# Minibinder design against a Desulfovibrio ArsR family regulator

A tyrosine stands out among the mostly small or aliphatic residues of this largely helical site. The target was an ArsR family transcriptional regulator from Desulfovibrio, possibly a single domain of it, and the binder was a 94-residue miniprotein. Every structure and binding outcome here was predicted by computer, and none was measured.

Target sequence: MSFQTVLAEDRRLCILRLLSGSPGREANHYVLKTALQSLGHAVSHDVVKGDLAWLDAQGLVATSDKSDVTVATLRAYGQDVADGVASVPGVKRPMPGE

Starting binder: DKKGFKKIKIKLEVLKILIRVGLLSAESVLALLEKIKEYIEEEELSEEEWEEIIEDLRDLIKEANESKASPEAREILKKYLEKFKEMEKEYKKQ

Backbone model:
């Protein structure tokens, strides 16, 4: 598994966890990008939007685009993955106490 | 027109989220608050905007205490609350 793949899997877990703590379990990609930077994932807006589209395709989040702003909302399946109750290839499994 | 203030609000929202999910670290608090300070120093904030930032930071401290964030992270939040209150006071003297 490449270093880039490991980083992407961790970043996607971070996104799910961030959404779980967001009001209404949703956040726009600007908020997510800023939060990800705080967690060690300094990536472009396009990378964040790409992760959100990928997570949407897996049924973990729902996305909405308006005026170049992507809003993601956590689905129940996405919450299960964030909690470690379920697993999806491409998302890092949370460690106990994370 | 208030791009600096919007950036401040985003960082305050990120701090709130990190507290709620238990991911707030001393390093993250310091980095986010220092960036907020930079925007405050560059931006000419209205009285209303100052009040909003101060109240948001008070709310963050309350939430950090309730979620039992690390003592170090909580202390940094309190230090910056006092720092921003001093900056508001100095702004008002002008």
């Amino acid at each position: 598994m490449s270093f880039q793949t490991v980083l992407a899997e961790d970043r996607r877990l971070c996104i799910l966890r961030l959404l779980s703590g967001s009001p209404g379990r949703e956040a726009n990609h600007y908020v997510l990008k800023t939060a990800l930077q705080s967690l060690g994932h300094a990536v472009s807006h396009d990378v964040v939007k790409g992760d959100l589209a990928w997570l949407d395709a897996q049924g973990l989040v729902a996305t909405s685009d308006k005026s170049d702003v992507t809003v993601a909302t956590l689905r129940a399946y996405g919450q299960d993955v964030a909690d470690g109750v379920a697993s999806v290839p491409g998302v890092k499994r949370p460690m106990p106490g994370e | 027109d208030k791009k600096g203030f919007k950036k401040i609000k985003i960082k305050l929202e990120v701090l709130k989220i990190l507290i709620r999910v238990g991911l707030l670290s001393a390093e993250s608090v310091l980095a986010l608050l220092e960036k907020i300070k930079e925007y405050i120093e560059e931006e000419e904030l209205s009285e209303e905007e100052w009040e909003e930032i101060i109240e948001d930071l008070r709310d963050l401290i309350k939430e950090a205490n309730e979620s039992k964030a690390s003592p170090e992270a909580r202390e940094i939040l309190k230090k910056y609350l006092e720092k921003f209150k001093e900056m508001e006071k100095e702004y008002k003297k002008q």

The starting design, which served as the first lead, laid its first helix across target L18, G21, S22, V31, T34, A35 and L39. The following loop reached target R17, and binder S28 in the second helix hydrogen-bonded to the backbone of target S38. Mutations always refer to the binder.

Candidate 1. R20Y changed a first-helix arginine that rested on target G21. For this binder, the mutation was predicted to hinder binding severely. No reliable complex emerged. Glycine lets a partner approach the backbone closely, and a rigid ring may have been too bulky there.

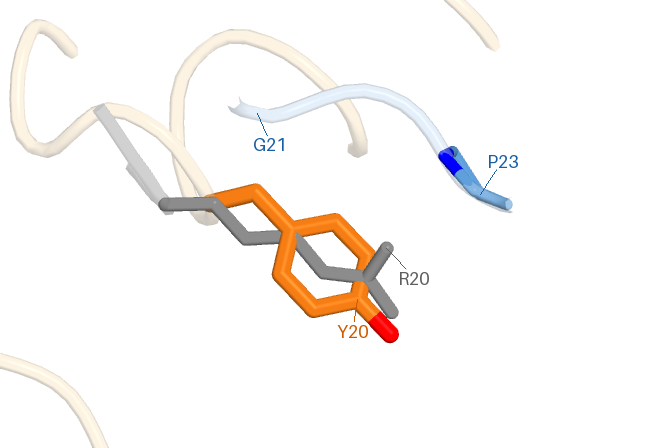
R20Y is shown near target G21 and P23, with the old side chain in gray, the new one in orange and target residues in blue. Here and below, any dashes link polar atoms that lie close in one sampled model; some don't hold up in repeat predictions, and the text doesn't count them.

Candidate 2. L18V shortened a first-helix leucine that lay against target L39. If tested, it would be expected to finish far behind the current lead. The binder could not be placed with confidence. Valine has less reach and suits helices less well, so it probably weakened this hydrophobic contact.

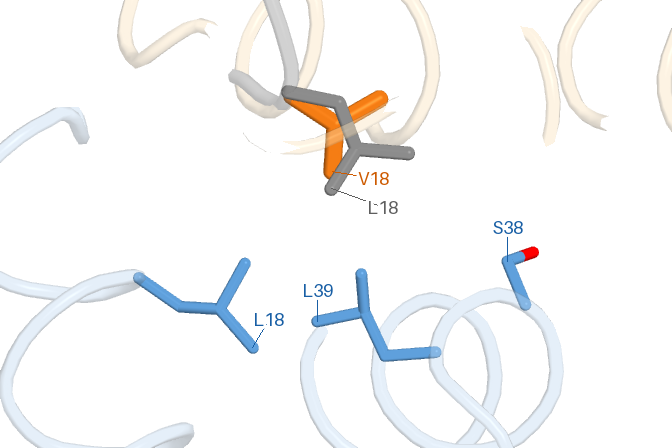
L18V is shown with target L18, S38 and L39.

Candidate 3. K2L/L23M altered two loop residues: K2 had no stable target contact, while L23 packed against target R17 and L39. Under this pair, predicted affinity went up, and the candidate became the current lead. M23 kept the same partners, and L2 made no lasting contact. Flexible methionine may have fitted better, but the contacts did not explain the gain, and neither mutation was tried alone.

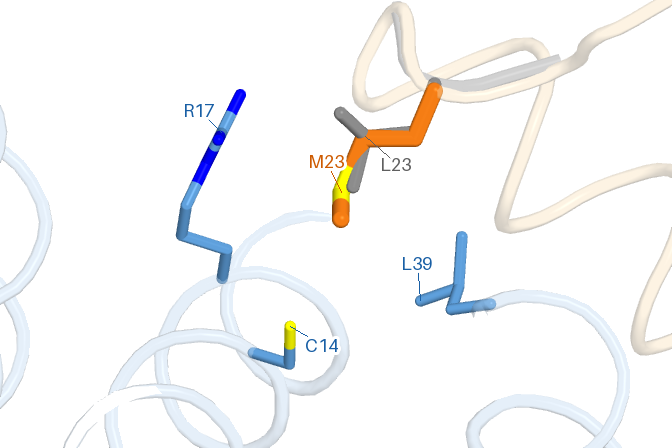
L23M is shown with target C14, R17 and L39.

Candidate 4. R20A/L32S trimmed R20, which now only grazed target G21 and P23, and second-helix L32, which brushed target T34 and S38. Our calculations indicated that the pair strongly disfavored complex formation. A20 settled against target G21, but S32 lost touch with the target and the hydrogen bond from binder S28 disappeared. Removing the leucine may have loosened the second helix, though alanine could have shared the blame.

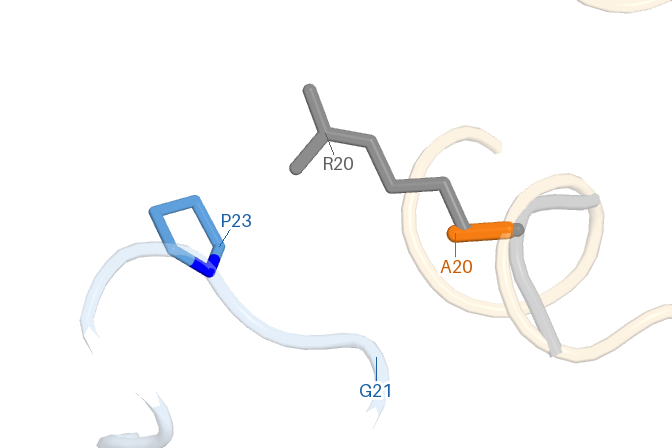
R20A is shown with target G21 and P23.

Candidate 5. L32F enlarged the same leucine at the edge of target T34 and S38. The mutation was predicted to hinder binding. F32 packed against both residues, yet binder S28 again lost its hydrogen bond. The ring may have nudged the second helix out of position.

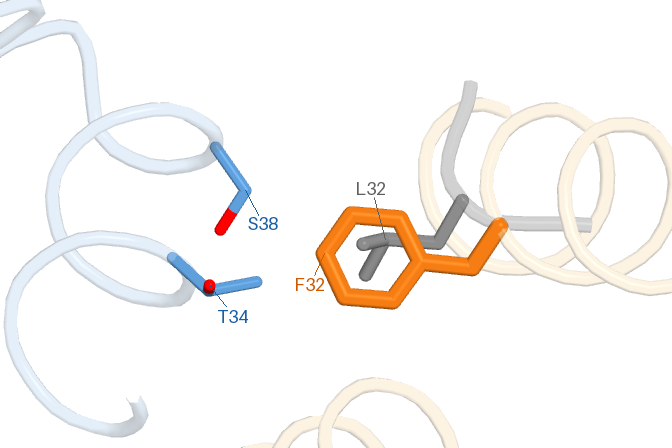
L32F is shown with target T34 and S38.

Candidate 6. I10Y/I17W/M23Q replaced first-helix I10, which met target T34, first-helix I17, which met target L18 and S22, and loop M23, which met target R17 and L39. In a test, it would be expected to fall well behind the current lead. No dependable binding arrangement was found. Crowding by the aromatic rings and a polar amide beside target L39 were both plausible, inseparable causes.

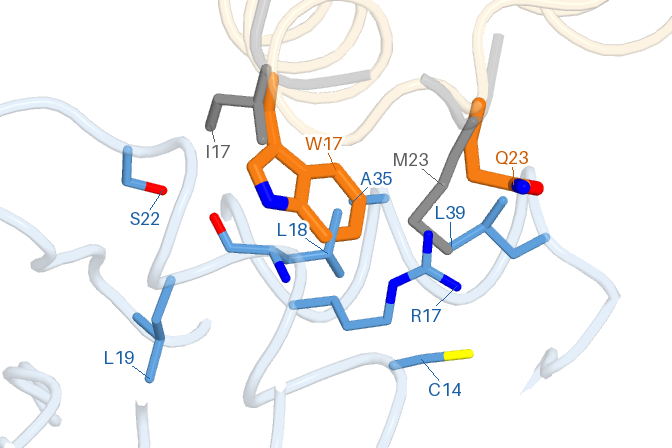
I17W and M23Q, overlaid on the earlier design's pose, are shown with target residues including R17, L18, S22 and L39.

Candidate 7. R20P substituted the arginine that skimmed target G21 and P23. Under this mutation, computed affinity dropped sharply. The complex had no trustworthy placement. Proline lacks a backbone amide hydrogen and probably distorted the end of the first helix.

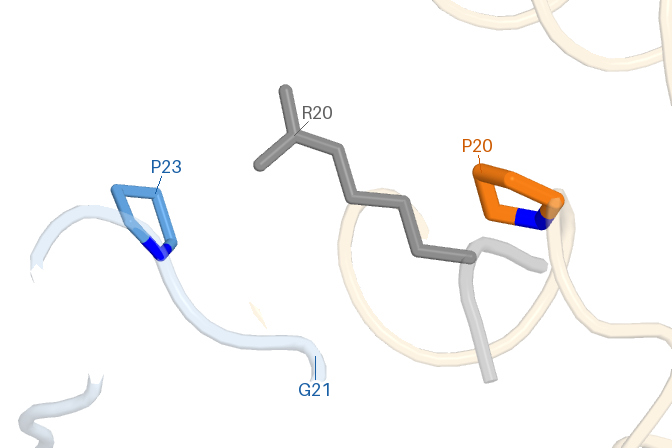
R20P is shown with target G21 and P23.

Candidate 8. E13T/L18M/L32I changed first-helix E13, marginally in contact with target P23, together with L18 on target L39 and L32 near target T34 and S38. Calculations indicated that the set heavily disfavored complex formation. T13 grazed target V31, M18 reached target S38 and L39, and I32 met target S38. Binder I17 gained packing on target G21 and binder R20 a hydrogen bond to its backbone, while binder S28 lost its bond. The added contacts did not account for the decline; introducing beta-branched residues into helices may have contributed.

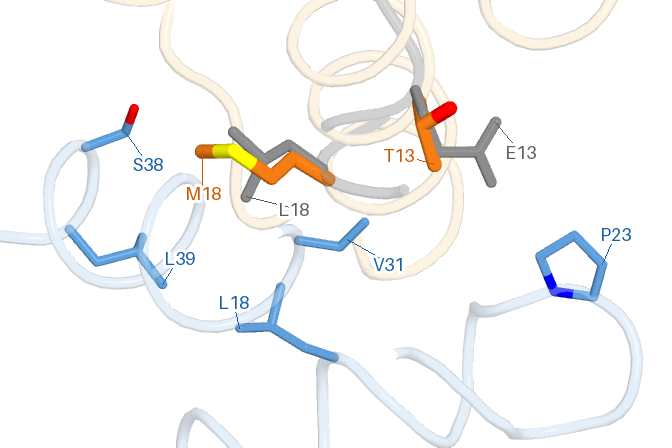
L18M and E13T are shown with target L18, P23, V31, S38 and L39.

Candidate 9. V21E replaced a first-helix valine lying lightly against target R17, S20 and G21. For this binder, it was predicted to hinder binding greatly. No convincing complex formed in the model. Despite the nearby arginine, glutamate may have been forced to bury its charge.

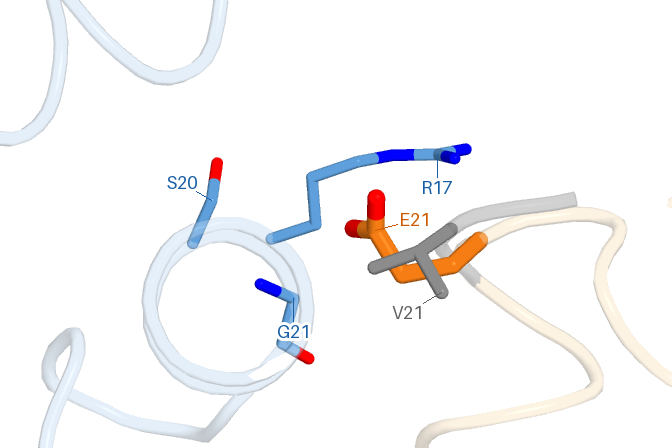
V21E is shown with target R17, S20 and G21.

Candidate 10. V14A shrank a first-helix valine that pressed on target V31, T34 and A35. If tested, it should come out ahead, according to the prediction, and it became the current lead. A14 kept target T34 and A35, binder L18 gained target A35, and binder I10 left target T34. Alanine favors helices, and its small size probably let this one seat more snugly.

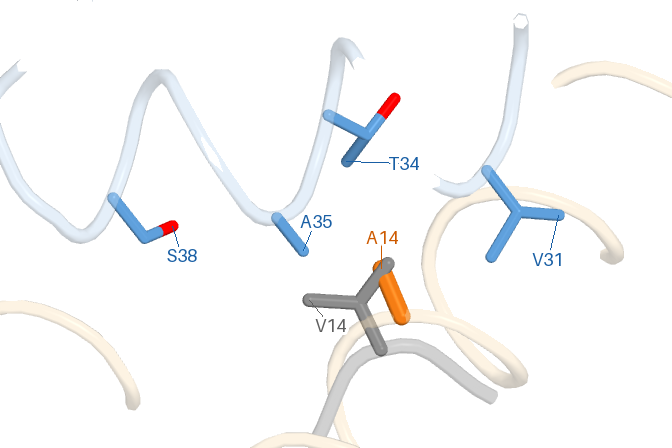
V14A is shown with target V31, T34, A35 and S38.

Candidate 11. I10N/E13D/R20N altered three first-helix residues. In the current lead, I10 packed on target Y30 and V31, E13 leaned on target V31, and R20 hydrogen-bonded to the target G21 backbone. Modelled affinity went up, and all three mutations were carried forward. N10 kept the packing and added hydrogen bonds to target T34 and the V31 backbone. D13 stayed on target V31, N20 both bonded to and packed on target G21, and binder K11 reached target T34. Short polar side chains seemed to suit this close approach, although no single mutation could be credited.

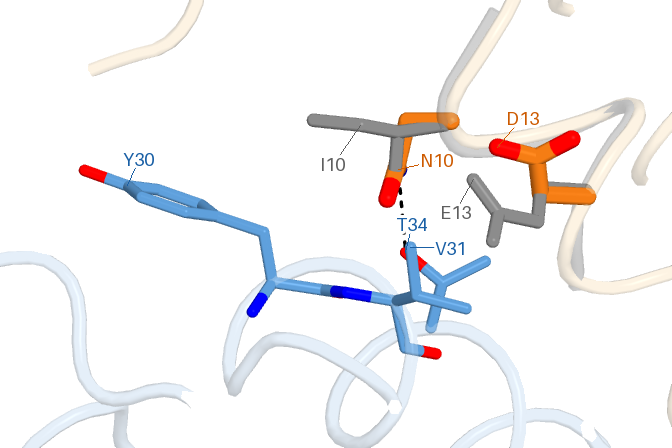
I10N and E13D are shown with target Y30, V31 and T34.

Candidate 12. L15V/K16L changed two first-helix residues without persistent target contacts. Our calculations indicated that the pair disfavored complex formation. V15 stayed off the target, L16 just reached target P23, and binder N10 lost its hydrogen bonds. A subtle shift of the helix may have been responsible.

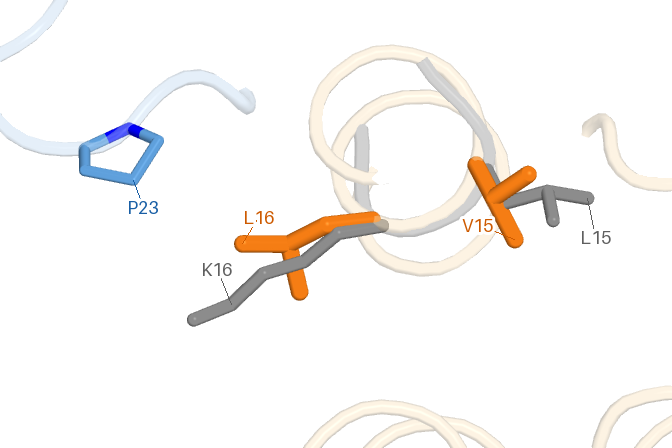
K16L and L15V are shown with target P23.

Candidate 13. L15V/S28Q paired the same change at the noncontacting leucine with one at S28, which by then only brushed target S38. The pair was predicted to hinder binding. Q28 hydrogen-bonded to the target S38 backbone and V15 still made no contact, but binder K11, N20 and V21 lost their packing on target T34, G21 and L18, respectively. The new bond apparently did not offset a less well seated first helix. L15V was suspect after appearing in both setbacks, but was never isolated.

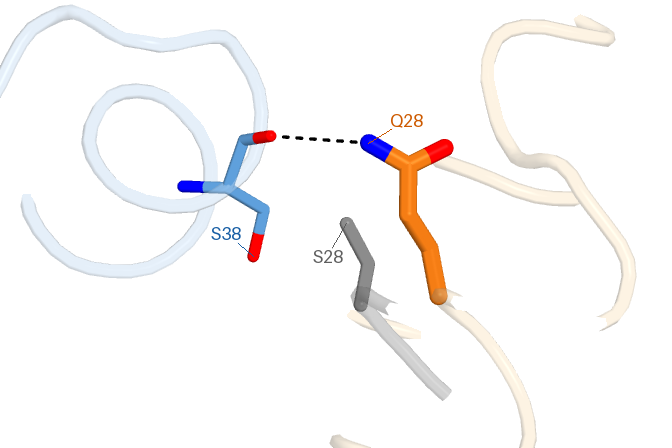
S28Q is shown with target S38.

Candidate 14. D1V/N10W replaced terminal D1, which grazed target Y30 and H45, and N10, which packed on target Y30 and V31 and hydrogen-bonded to V31 and T34. If tested, it would be expected to trail the current lead by a wide margin. V1 made no stable contact, and W10 kept the packing without the hydrogen bonds. Binder K11 also left target T34, and binder M23 left target R17. Tryptophan was probably too large to mimic the amide.

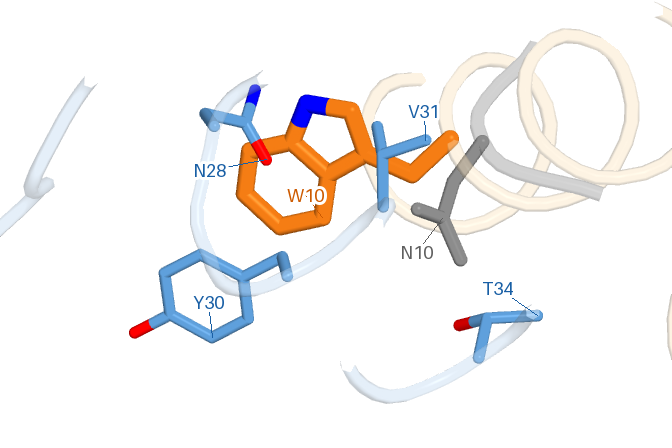
N10W is shown with target N28, Y30, V31 and T34.

Candidate 15. I8A/S25T/W50M changed residues in the first helix, the following loop and the third helix, none in steady contact with the target. Predicted affinity went down steeply. The replacements also stayed clear of the target. Binder K16 gained target P23, but binder N10 lost its hydrogen bonds and M23 its contact with target R17. Shrinking large hydrophobic residues may have disturbed the fold supporting the interface.

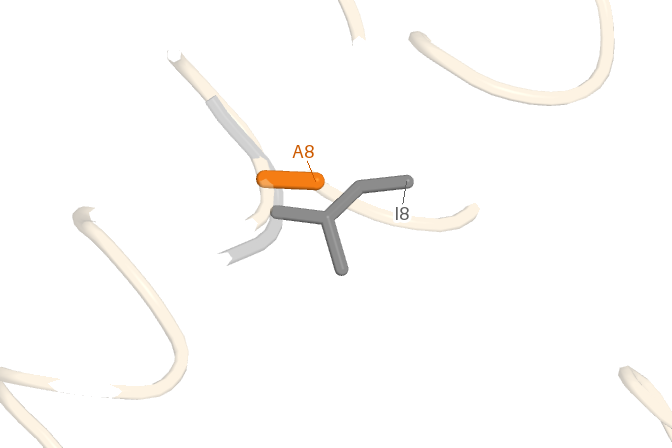
I8A is shown, with no target residue near enough to draw.

Candidate 16. N10I/N20Y/S28T replaced the asparagines bonded to target V31/T34 and G21, plus the serine skimming target S38. Calculations indicated that the set strongly disfavored complex formation. I10 and Y20 retained packing but made no hydrogen bonds, and T28 remained marginal. Binder K11 and M23 lost target T34 and R17, respectively. The result was consistent with the asparagines anchoring the helix, without showing which mattered more.

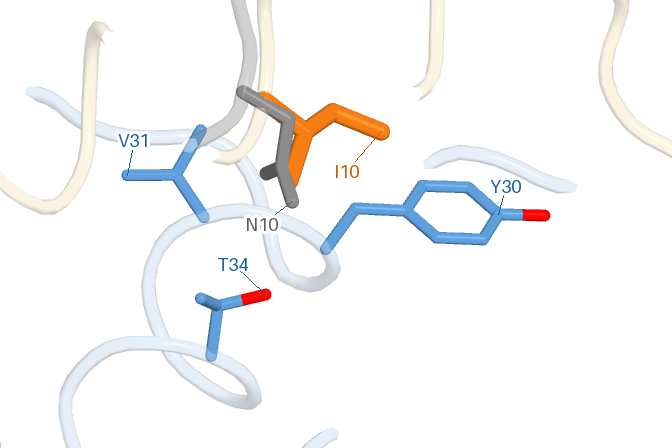
N10I is shown with target Y30, V31 and T34.

Candidate 11 was the best design overall, carrying K2L/I10N/E13D/V14A/R20N/L23M. It was predicted to bind far better than the start, with a confidently modelled interface in which binder L2 also packed on target Y30.

Final binder: DLKGFKKIKNKLDALKILINVGMLSAESVLALLEKIKEYIEEEELSEEEWEEIIEDLRDLIKEANESKASPEAREILKKYLEKFKEMEKEYKKQ

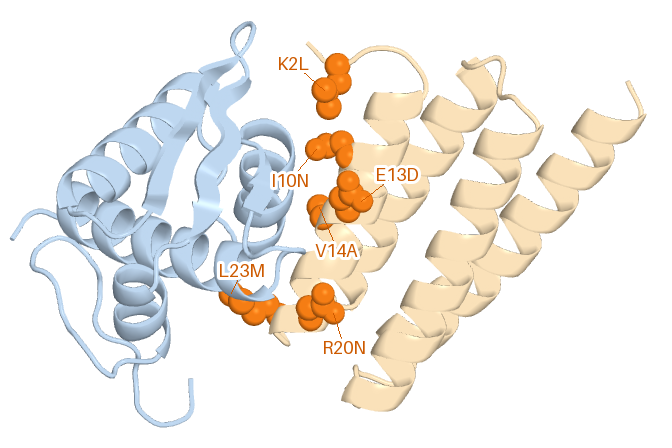
The final complex is shown with the target in pale blue, the binder in pale orange and side chains that differ from the start as orange spheres.

For this target, the predictions favored a closely seated first helix with a hydrophobic middle and short polar residues on either side. Binder position 14 preferred alanine over valine against target T34 and A35. Binder I17, L18, V21 and M23 supplied nonpolar packing around target R17, L18, S22 and L39. The best combination placed asparagine at binder position 10, by target Y30, V31 and T34, and at position 20, by target G21, with D13 and K11 adding contacts.

The predictions argued against tyrosine or proline at binder position 20, valine at 18, glutamate at 21 and phenylalanine at 32. Combinations that put aromatics at 10 or 17, or trimmed hydrophobic residues away from the interface, also fared poorly. Extra peripheral contacts were not enough to improve predicted binding.